# Redesigning a nanobody against a bacterial tetrahydropterin synthase

The target was 6-carboxy-5,6,7,8-tetrahydropterin synthase from an Acidobacteriota bacterium, an enzyme of the pathway to queuosine, a modified base of tRNA. The binder was a nanobody of 120 residues, numbered sequentially along the chain. Every structure and outcome below was computed by a model that predicts structures; none was measured in the laboratory.

Target sequence: MRFTICSSFLATHRIRIDVDGTLEPMHAHNWRIGAFLTVPENNMGAVSEAEAFLSEWVSRYDGNCLNDVAPFDAINPTAEEVARALADEITDSVPKATVECIEVGEAAGFSAIYWPEAK

Starting design: QVQLQESGGGLVQAGGSLRLSCAASGSSLSDYVAGWYRQAPGKQRELVAHSFPGGFTSYADSVKGRFTISRDNAKNTVYLQMNSLKPEDTAVYYCNAERLFVFRPSEDYWGQGTQVTVSS

The starting design was modelled across a group of target strands and the loop at Trp115 to Ala118. From CDR1, Val33 lay against target Trp115. In CDR2, His50 met Arg2, Phe52 met Glu100, Pro53 met Trp115, Gly54 shared a backbone hydrogen bond with Ala118, and Phe56 covered Thr98 and residues 116 to 118. In CDR3, Glu98 formed a salt bridge with target Arg2, while Leu100, Phe101, Val102 and Phe103 covered the strands around Phe36 and Glu103. Each candidate below altered the running best, which at the outset was this design.

## 1. Leucine at position 99

The first candidate placed leucine in place of Arg99, a CDR3 residue that only grazed target Trp115. The substitution was predicted to be damaging, so the starting design remained the running best. The model did not place Leu99 with confidence. Losing a positive charge may have mattered, but the slight original contact explains little.

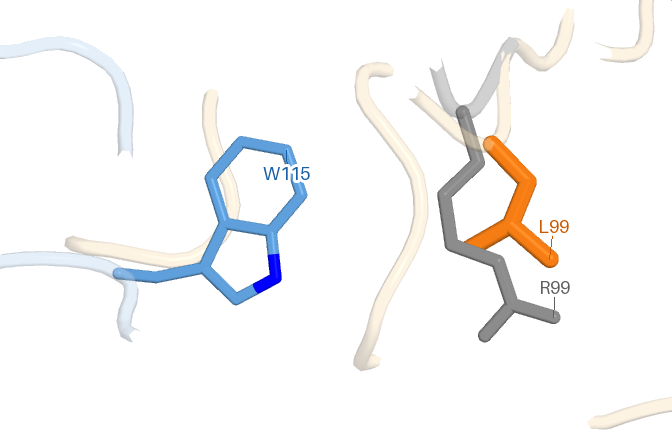
Leucine in place of binder Arg99, in orange over the gray arginine and laid onto the earlier pose, with target Trp115 in blue. In every panel, a dashed line is a polar contact in that particular model; the discussion ignores those that don't recur across predictions.

## 2. Positions 56, 100 and 103

This candidate combined leucine in place of Phe56, phenylalanine in place of Leu100 and tyrosine in place of Phe103. Phe56 had covered the 116 to 118 loop, Leu100 had touched target Phe36, and Phe103 had lain over Arg32, Ile33, Gly34 and Glu103, with a backbone hydrogen bond to Glu103. The trio came out behind in the prediction and was not kept. None of the new side chains had a reliable position, so the loss cannot be assigned to any one of them.

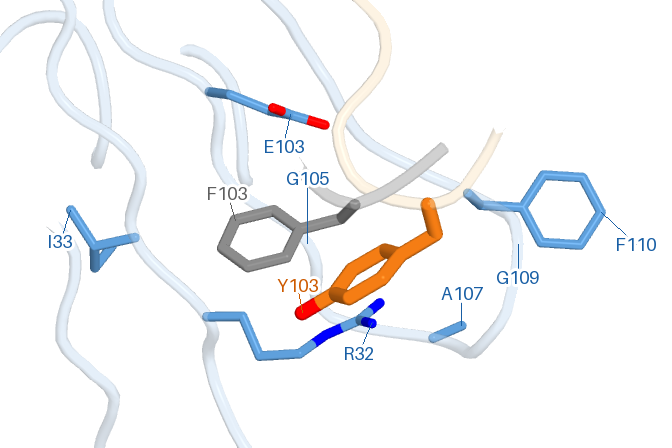
Tyrosine in place of binder Phe103, laid onto the earlier pose, near target Arg32, Ile33 and Glu103.

## 3. Isoleucine at position 33

Here isoleucine stood in place of Val33, the CDR1 residue resting on target Trp115. Computed binding went down, and valine stayed. The two side chains are both greasy and differ by one carbon, so chemistry alone offers no clear reason; the model was simply unsure where Ile33 sat.

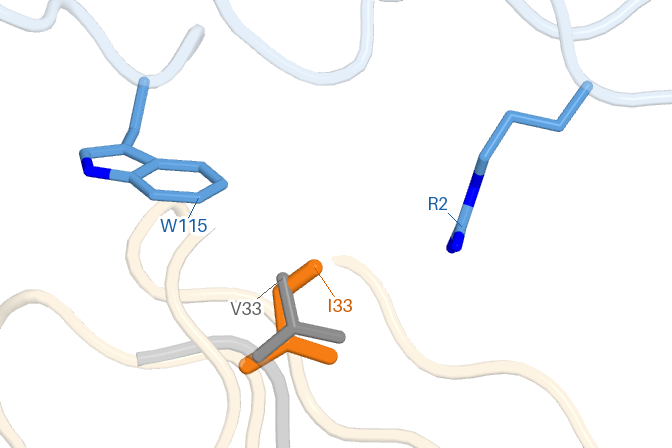
Isoleucine in place of binder Val33, near target Arg2 and Trp115.

## 4. Positions 31, 56 and 102

Three substitutions came together: asparagine in place of Asp31, which skimmed Trp115; lysine in place of Phe56, on the 116 to 118 loop; and isoleucine in place of Val102, which touched Cys6 and Phe36 and held Glu103 through its backbone. The set was predicted to be tolerated, about level with the running best, which was left unchanged. Lys56 kept only Ala118, while Ile102 reached Thr4, Gly34 and Phe36 and retained the backbone bond. Another greasy side chain at 102 plausibly suited that greasy patch.

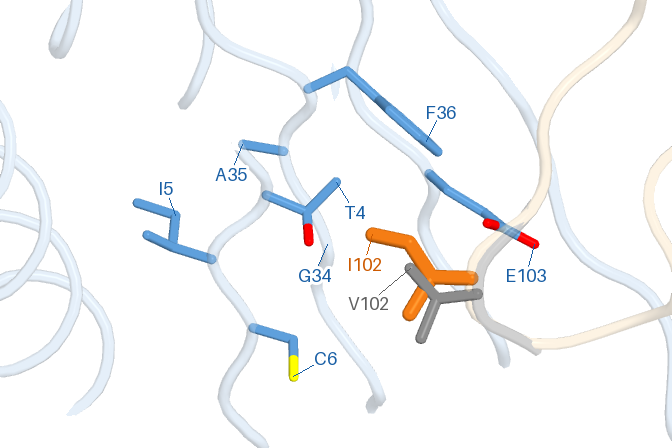
Isoleucine in place of binder Val102, near target Thr4, Cys6, Gly34, Phe36 and Glu103.

## 5. Positions 57 and 101

Isoleucine went in place of Thr57, which had no lasting target contact, and serine in place of Phe101, which covered target Glu103 and Ile113. The pair was predicted to diminish binding, and neither substitution was carried forward. Neither new residue was placed confidently. Serine is much smaller than phenylalanine, so lost coverage is one possible reason, though the pair was never separated here.

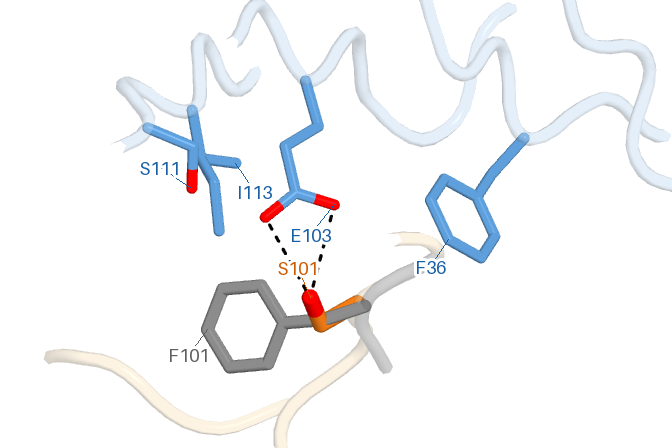
Serine in place of binder Phe101, near target Phe36, Glu103, Ser111 and Ile113.

## 6. Positions 31, 99 and 103

This candidate carried phenylalanine in place of Asp31, tryptophan in place of Arg99 and tyrosine in place of Phe103. The first two had brushed Trp115; Phe103 was the broad contact over Arg32 to Gly34 and Glu103. In the prediction it fell behind the running best, which stood. All three new side chains lacked a dependable pose, so the contacts do not show which one did the harm.

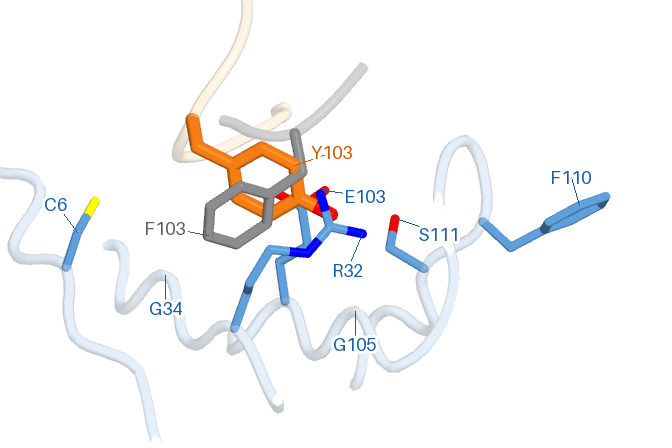
Tyrosine in place of binder Phe103, laid onto the earlier pose, near target Arg32, Gly34, Glu103 and Ser111.

## 7. Positions 33 and 100

Isoleucine again replaced Val33 against Trp115, this time with proline in place of Leu100, the CDR3 residue on target Phe36. The pair came out far ahead in the prediction, and both substitutions entered the running best. Ile33 still touched Trp115 and Pro100 still touched Phe36, so the contact list does not explain the size of the gain. Since isoleucine alone had scored behind, the improvement depended on adding proline, whose rigidity may have steadied the loop.

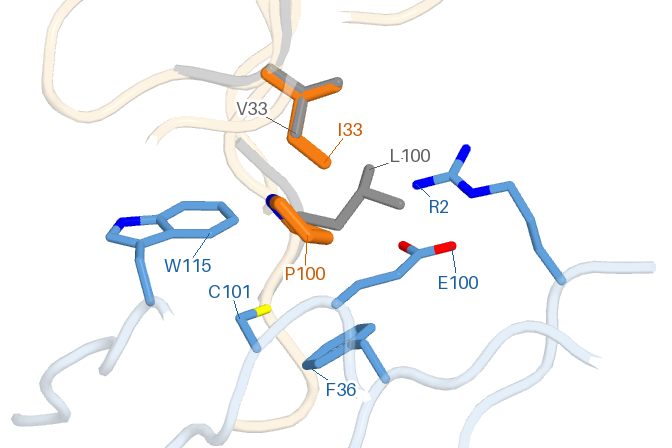
Proline in place of binder Leu100 and isoleucine in place of Val33, near target Phe36 and Trp115.

## 8. Glycine at position 103

A single substitution put glycine in place of Phe103, which spanned target Arg32, Ile33, Gly34 and Glu103. Computed binding went down sharply, and phenylalanine was retained. Glycine has no side chain to cover that surface, the likely reason for the loss, and the model gave residue 103 no settled position.

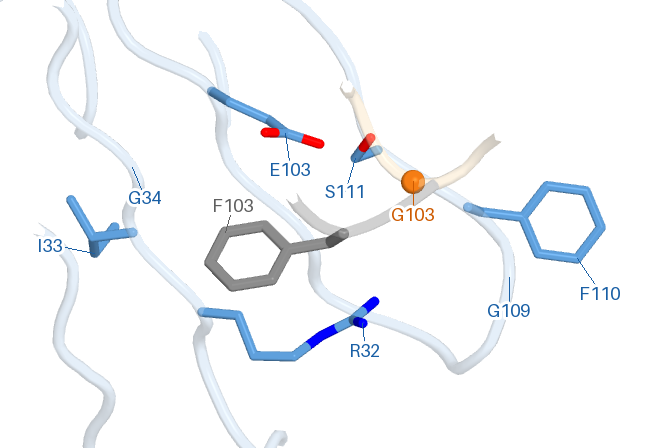
Glycine in place of binder Phe103, laid onto the earlier pose, near target Arg32, Ile33, Gly34 and Glu103.

## 9. Positions 101, 103 and 104

Tyrosine took the place of Phe101, on Glu103 and Ile113; leucine that of Phe103, on the Arg32 to Gly34 stretch and Glu103; and tyrosine that of Arg104, which lightly touched Glu103, Gly109 and Ser111. Together they were predicted to be severely damaging, and the running best did not change. No new side chain was positioned confidently. Leucine lacks an aromatic ring, which may have cost coverage at 103, but the other two changes share the blame.

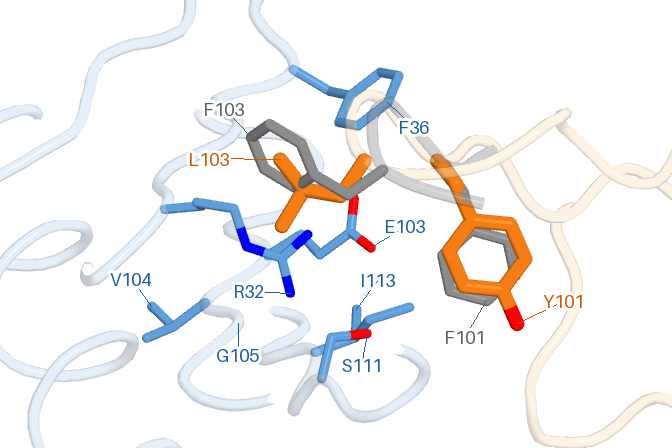
Leucine in place of binder Phe103 and tyrosine in place of Phe101, near target Arg32, Glu103, Ser111 and Ile113.

## 10. Arginine at position 56

Arginine stood alone in place of Phe56, the CDR2 residue lying over target Thr98, Pro116, Glu117 and Ala118. This substitution was predicted to be advantageous and joined the running best. Arg56 kept Pro116, Glu117 and Ala118 and added a side-chain hydrogen bond to the backbone of Val99. Its positive charge probably also suited the acidic Glu117.

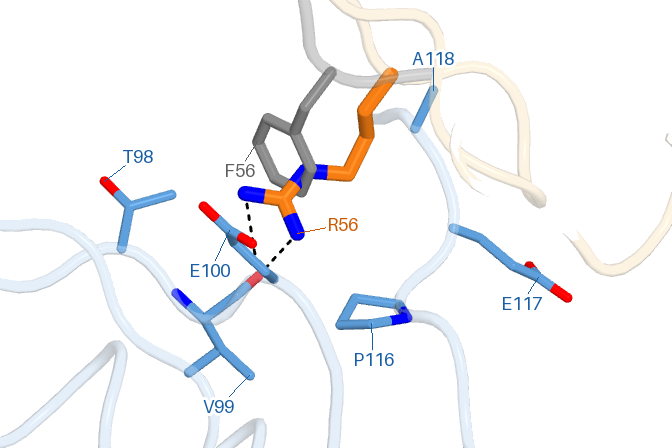
Arginine in place of binder Phe56, near target Val99, Pro116, Glu117 and Ala118.

## 11. Positions 53, 102 and 103

Arginine replaced Pro53, which rested on Trp115; isoleucine replaced Val102, on Cys6 and Phe36; and tyrosine replaced Phe103, on Arg32 to Gly34 and Glu103. The combination came out far behind in the prediction and was set aside. All three lost their confident placement. Isoleucine at 102 had been tolerated in earlier company, so suspicion leans towards the other two, without proof.

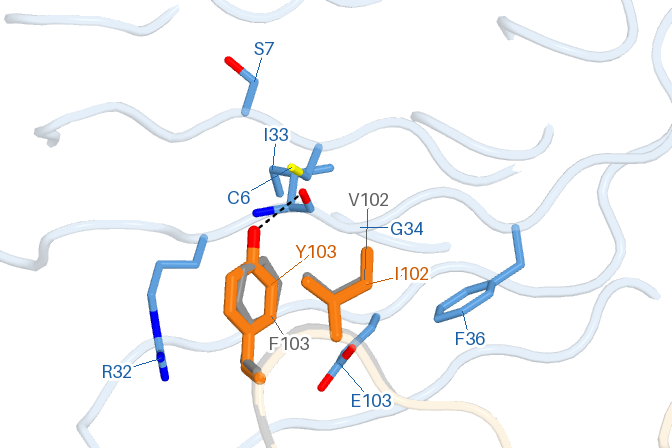
Tyrosine in place of binder Phe103 and isoleucine in place of Val102, near target Cys6, Arg32, Phe36 and Glu103.

## 12. Positions 99 and 103

Leucine in place of Arg99, beside Trp115, was joined by lysine in place of Phe103, the aromatic contact near target Arg32 and Glu103. The candidate was predicted to diminish binding greatly, so both original residues stayed. Neither replacement had a trustworthy pose. Lysine would bring a positive charge close to Arg32, a plausible source of repulsion.

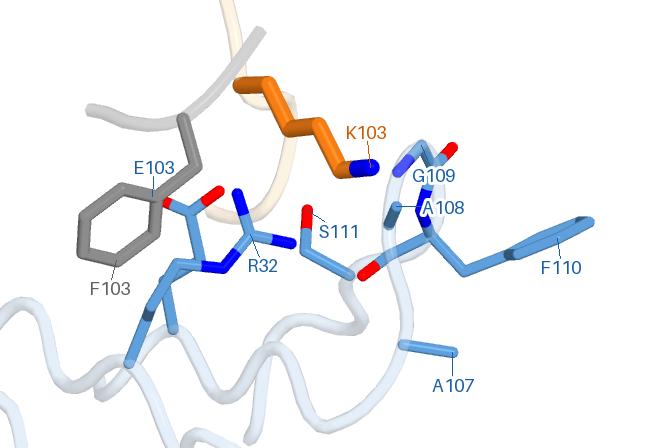
Lysine in place of binder Phe103, laid onto the earlier pose, near target Arg32, Glu103 and Ser111.

## 13. Positions 33, 54 and 98

Leucine replaced Ile33, on Trp115; serine replaced Gly54, which shared a backbone hydrogen bond with Ala118; and glutamine replaced Glu98, the salt-bridge partner of target Arg2. Computed binding went down, and the running best held. Leu33 kept Trp115, and Ser54 bonded to the backbone of Pro116 and touched Glu117, while Phe52 and Pro100 gained contact with Trp115. Gln98, however, only skimmed Arg2; being uncharged, it could not keep the salt bridge, a likely part of the cost.

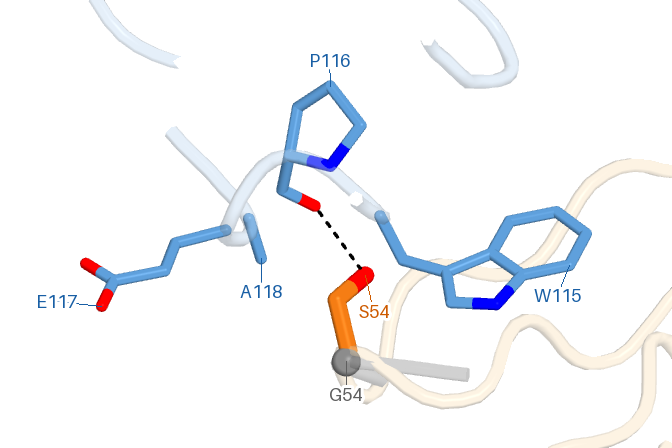
Serine in place of binder Gly54, near target Trp115, Pro116, Glu117 and Ala118.

## 14. Positions 99, 100 and 102

Tyrosine stood in place of Arg99, near Trp115; leucine in place of Pro100, on Phe36; and alanine in place of Val102, on Cys6 and Phe36. The set was predicted to be heavily damaging and was dropped. None of the three settled into a confident pose. Alanine's smaller side chain could cover less of the greasy patch, but the return to leucine at 100 may have counted as well.

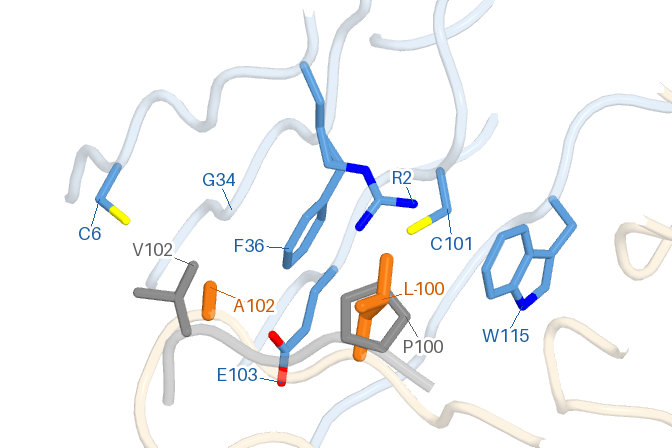
Alanine in place of binder Val102 and leucine in place of Pro100, near target Cys6, Gly34, Phe36 and Trp115.

## 15. Positions 33, 55 and 99

Serine replaced Ile33, on Trp115; isoleucine replaced Gly55, which grazed Ala118; and histidine replaced Arg99, also near Trp115. In the prediction this candidate trailed the running best by a wide margin, and nothing was kept. The new residues had no clear placement. Small, polar serine is a poor match for tryptophan, one possible reason among three entangled changes.

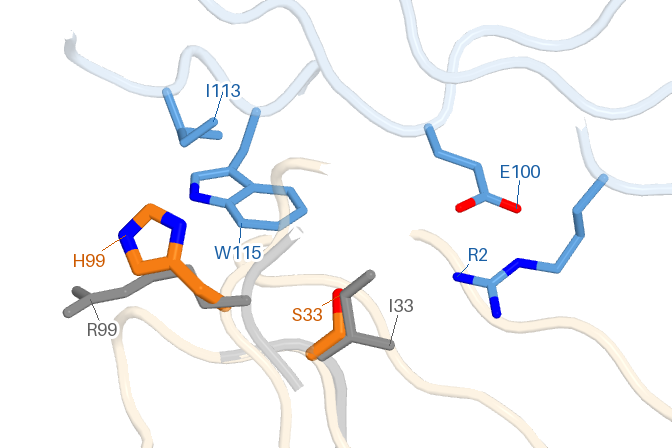
Serine in place of binder Ile33 and histidine in place of Arg99, laid onto the earlier pose, near target Arg2 and Trp115.

## 16. Positions 56 and 104

Tyrosine went in place of both Arg56, which bonded to the backbone of Val99 and covered residues 116 to 118, and Arg104, which bonded to the backbone of Ser111. The double substitution was predicted to be strongly damaging, and both arginines stayed. Tyr56 still touched Glu117 and Ala118, and Tyr104 still touched Ser111, but both side-chain hydrogen bonds were gone. Their loss, with that of two positive charges, probably contributed.

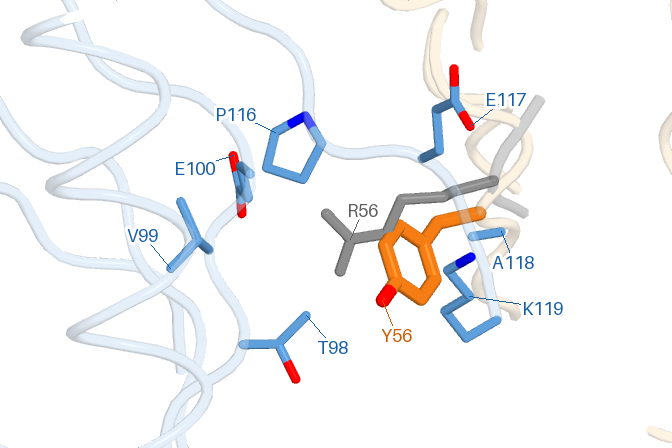
Tyrosine in place of binder Arg56, near target Val99, Pro116, Glu117 and Ala118.

## 17. Positions 52, 55 and 100

Serine replaced Phe52, on target Glu100; aspartate replaced Gly55, beside Ala118; and glutamate replaced Pro100, on Phe36. Computed binding fell far below the running best, which was unchanged. Ser52 lost its contact, Asp55 still only skimmed Ala118, and Glu100 of the binder still touched Phe36. Arg56 lost its bond to Val99 and its contacts with Pro116 and Glu117. Aspartate's negative charge near target Glu117 may have been unfavorable, though the three effects cannot be separated.

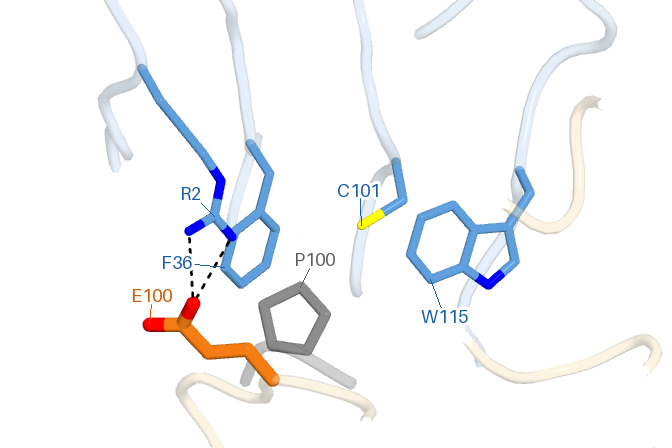
Glutamate in place of binder Pro100, near target Arg2, Phe36 and Trp115.

## 18. Positions 32, 101 and 108

Lysine replaced Tyr32 and asparagine replaced Asp108, neither original having a lasting target contact, while serine replaced Phe101, on Glu103 and Ile113. The trio was predicted to boost binding, and all three substitutions were carried forward. Ser101 formed a hydrogen bond with target Glu103, as a small polar residue can. Pro100 gained Trp115, Val102 gained Gly34 and Phe103 gained Val104, although Phe103 gave up Ile33, Gly34 and its backbone bond to Glu103. Lys32 and Asn108 still touched nothing steadily, so credit stays with the group.

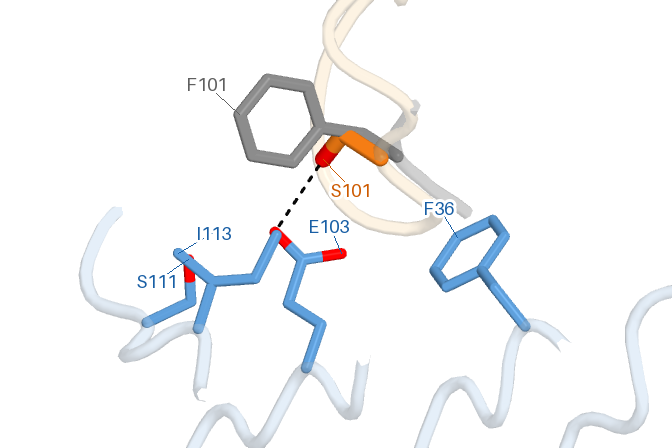
Serine in place of binder Phe101, near target Phe36, Glu103, Ser111 and Ile113.

## The overall best

The last candidate was the best of the series, predicted to be far ahead of the starting design, with moderate confidence in its interface. It carried Lys32, Ile33, Arg56, Pro100, Ser101 and Asn108.

Final design: QVQLQESGGGLVQAGGSLRLSCAASGSSLSDKIAGWYRQAPGKQRELVAHSFPGGRTSYADSVKGRFTISRDNAKNTVYLQMNSLKPEDTAVYYCNAERPSVFRPSENYWGQGTQVTVSS

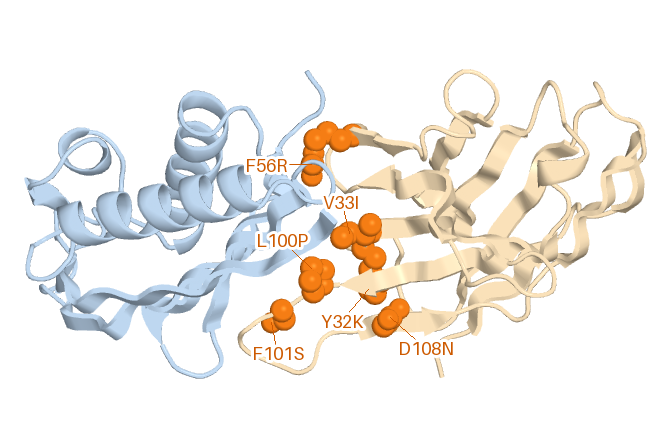
The whole final complex, with the target in pale blue, the binder in pale orange and the side chains that differ from the start as orange spheres.

## What this target wants from a binder

The predictions favor an aromatic anchor at binder position 103, over target Arg32 and Glu103. Glycine alone was very costly there, and tyrosine, leucine and lysine appeared only in losing combinations, so phenylalanine is the safest choice. Position 102 favors a branched, greasy side chain against Cys6 and Phe36: isoleucine was tolerated once, whereas alanine appeared only in a losing set.

At position 56, by the acidic loop, arginine is the clearest single gain. Lysine was merely tolerated in company, and leucine and tyrosine lost in company. Proline at 100 is favored alongside isoleucine at 33; that isoleucine fared poorly without it.

Glu98 is worth keeping opposite target Arg2, and Arg99 is best left alone, since every replacement tried there lost, leucine even by itself. Serine at 101 is conditional: it lost in one combination and won in another. Changes at Phe52, Pro53, Gly54 and Gly55 were tried only in losing groups, so caution there is sensible but unproven. Above all, the predictions advise against stripping the aromatic anchor from 103 or the arginine from 56.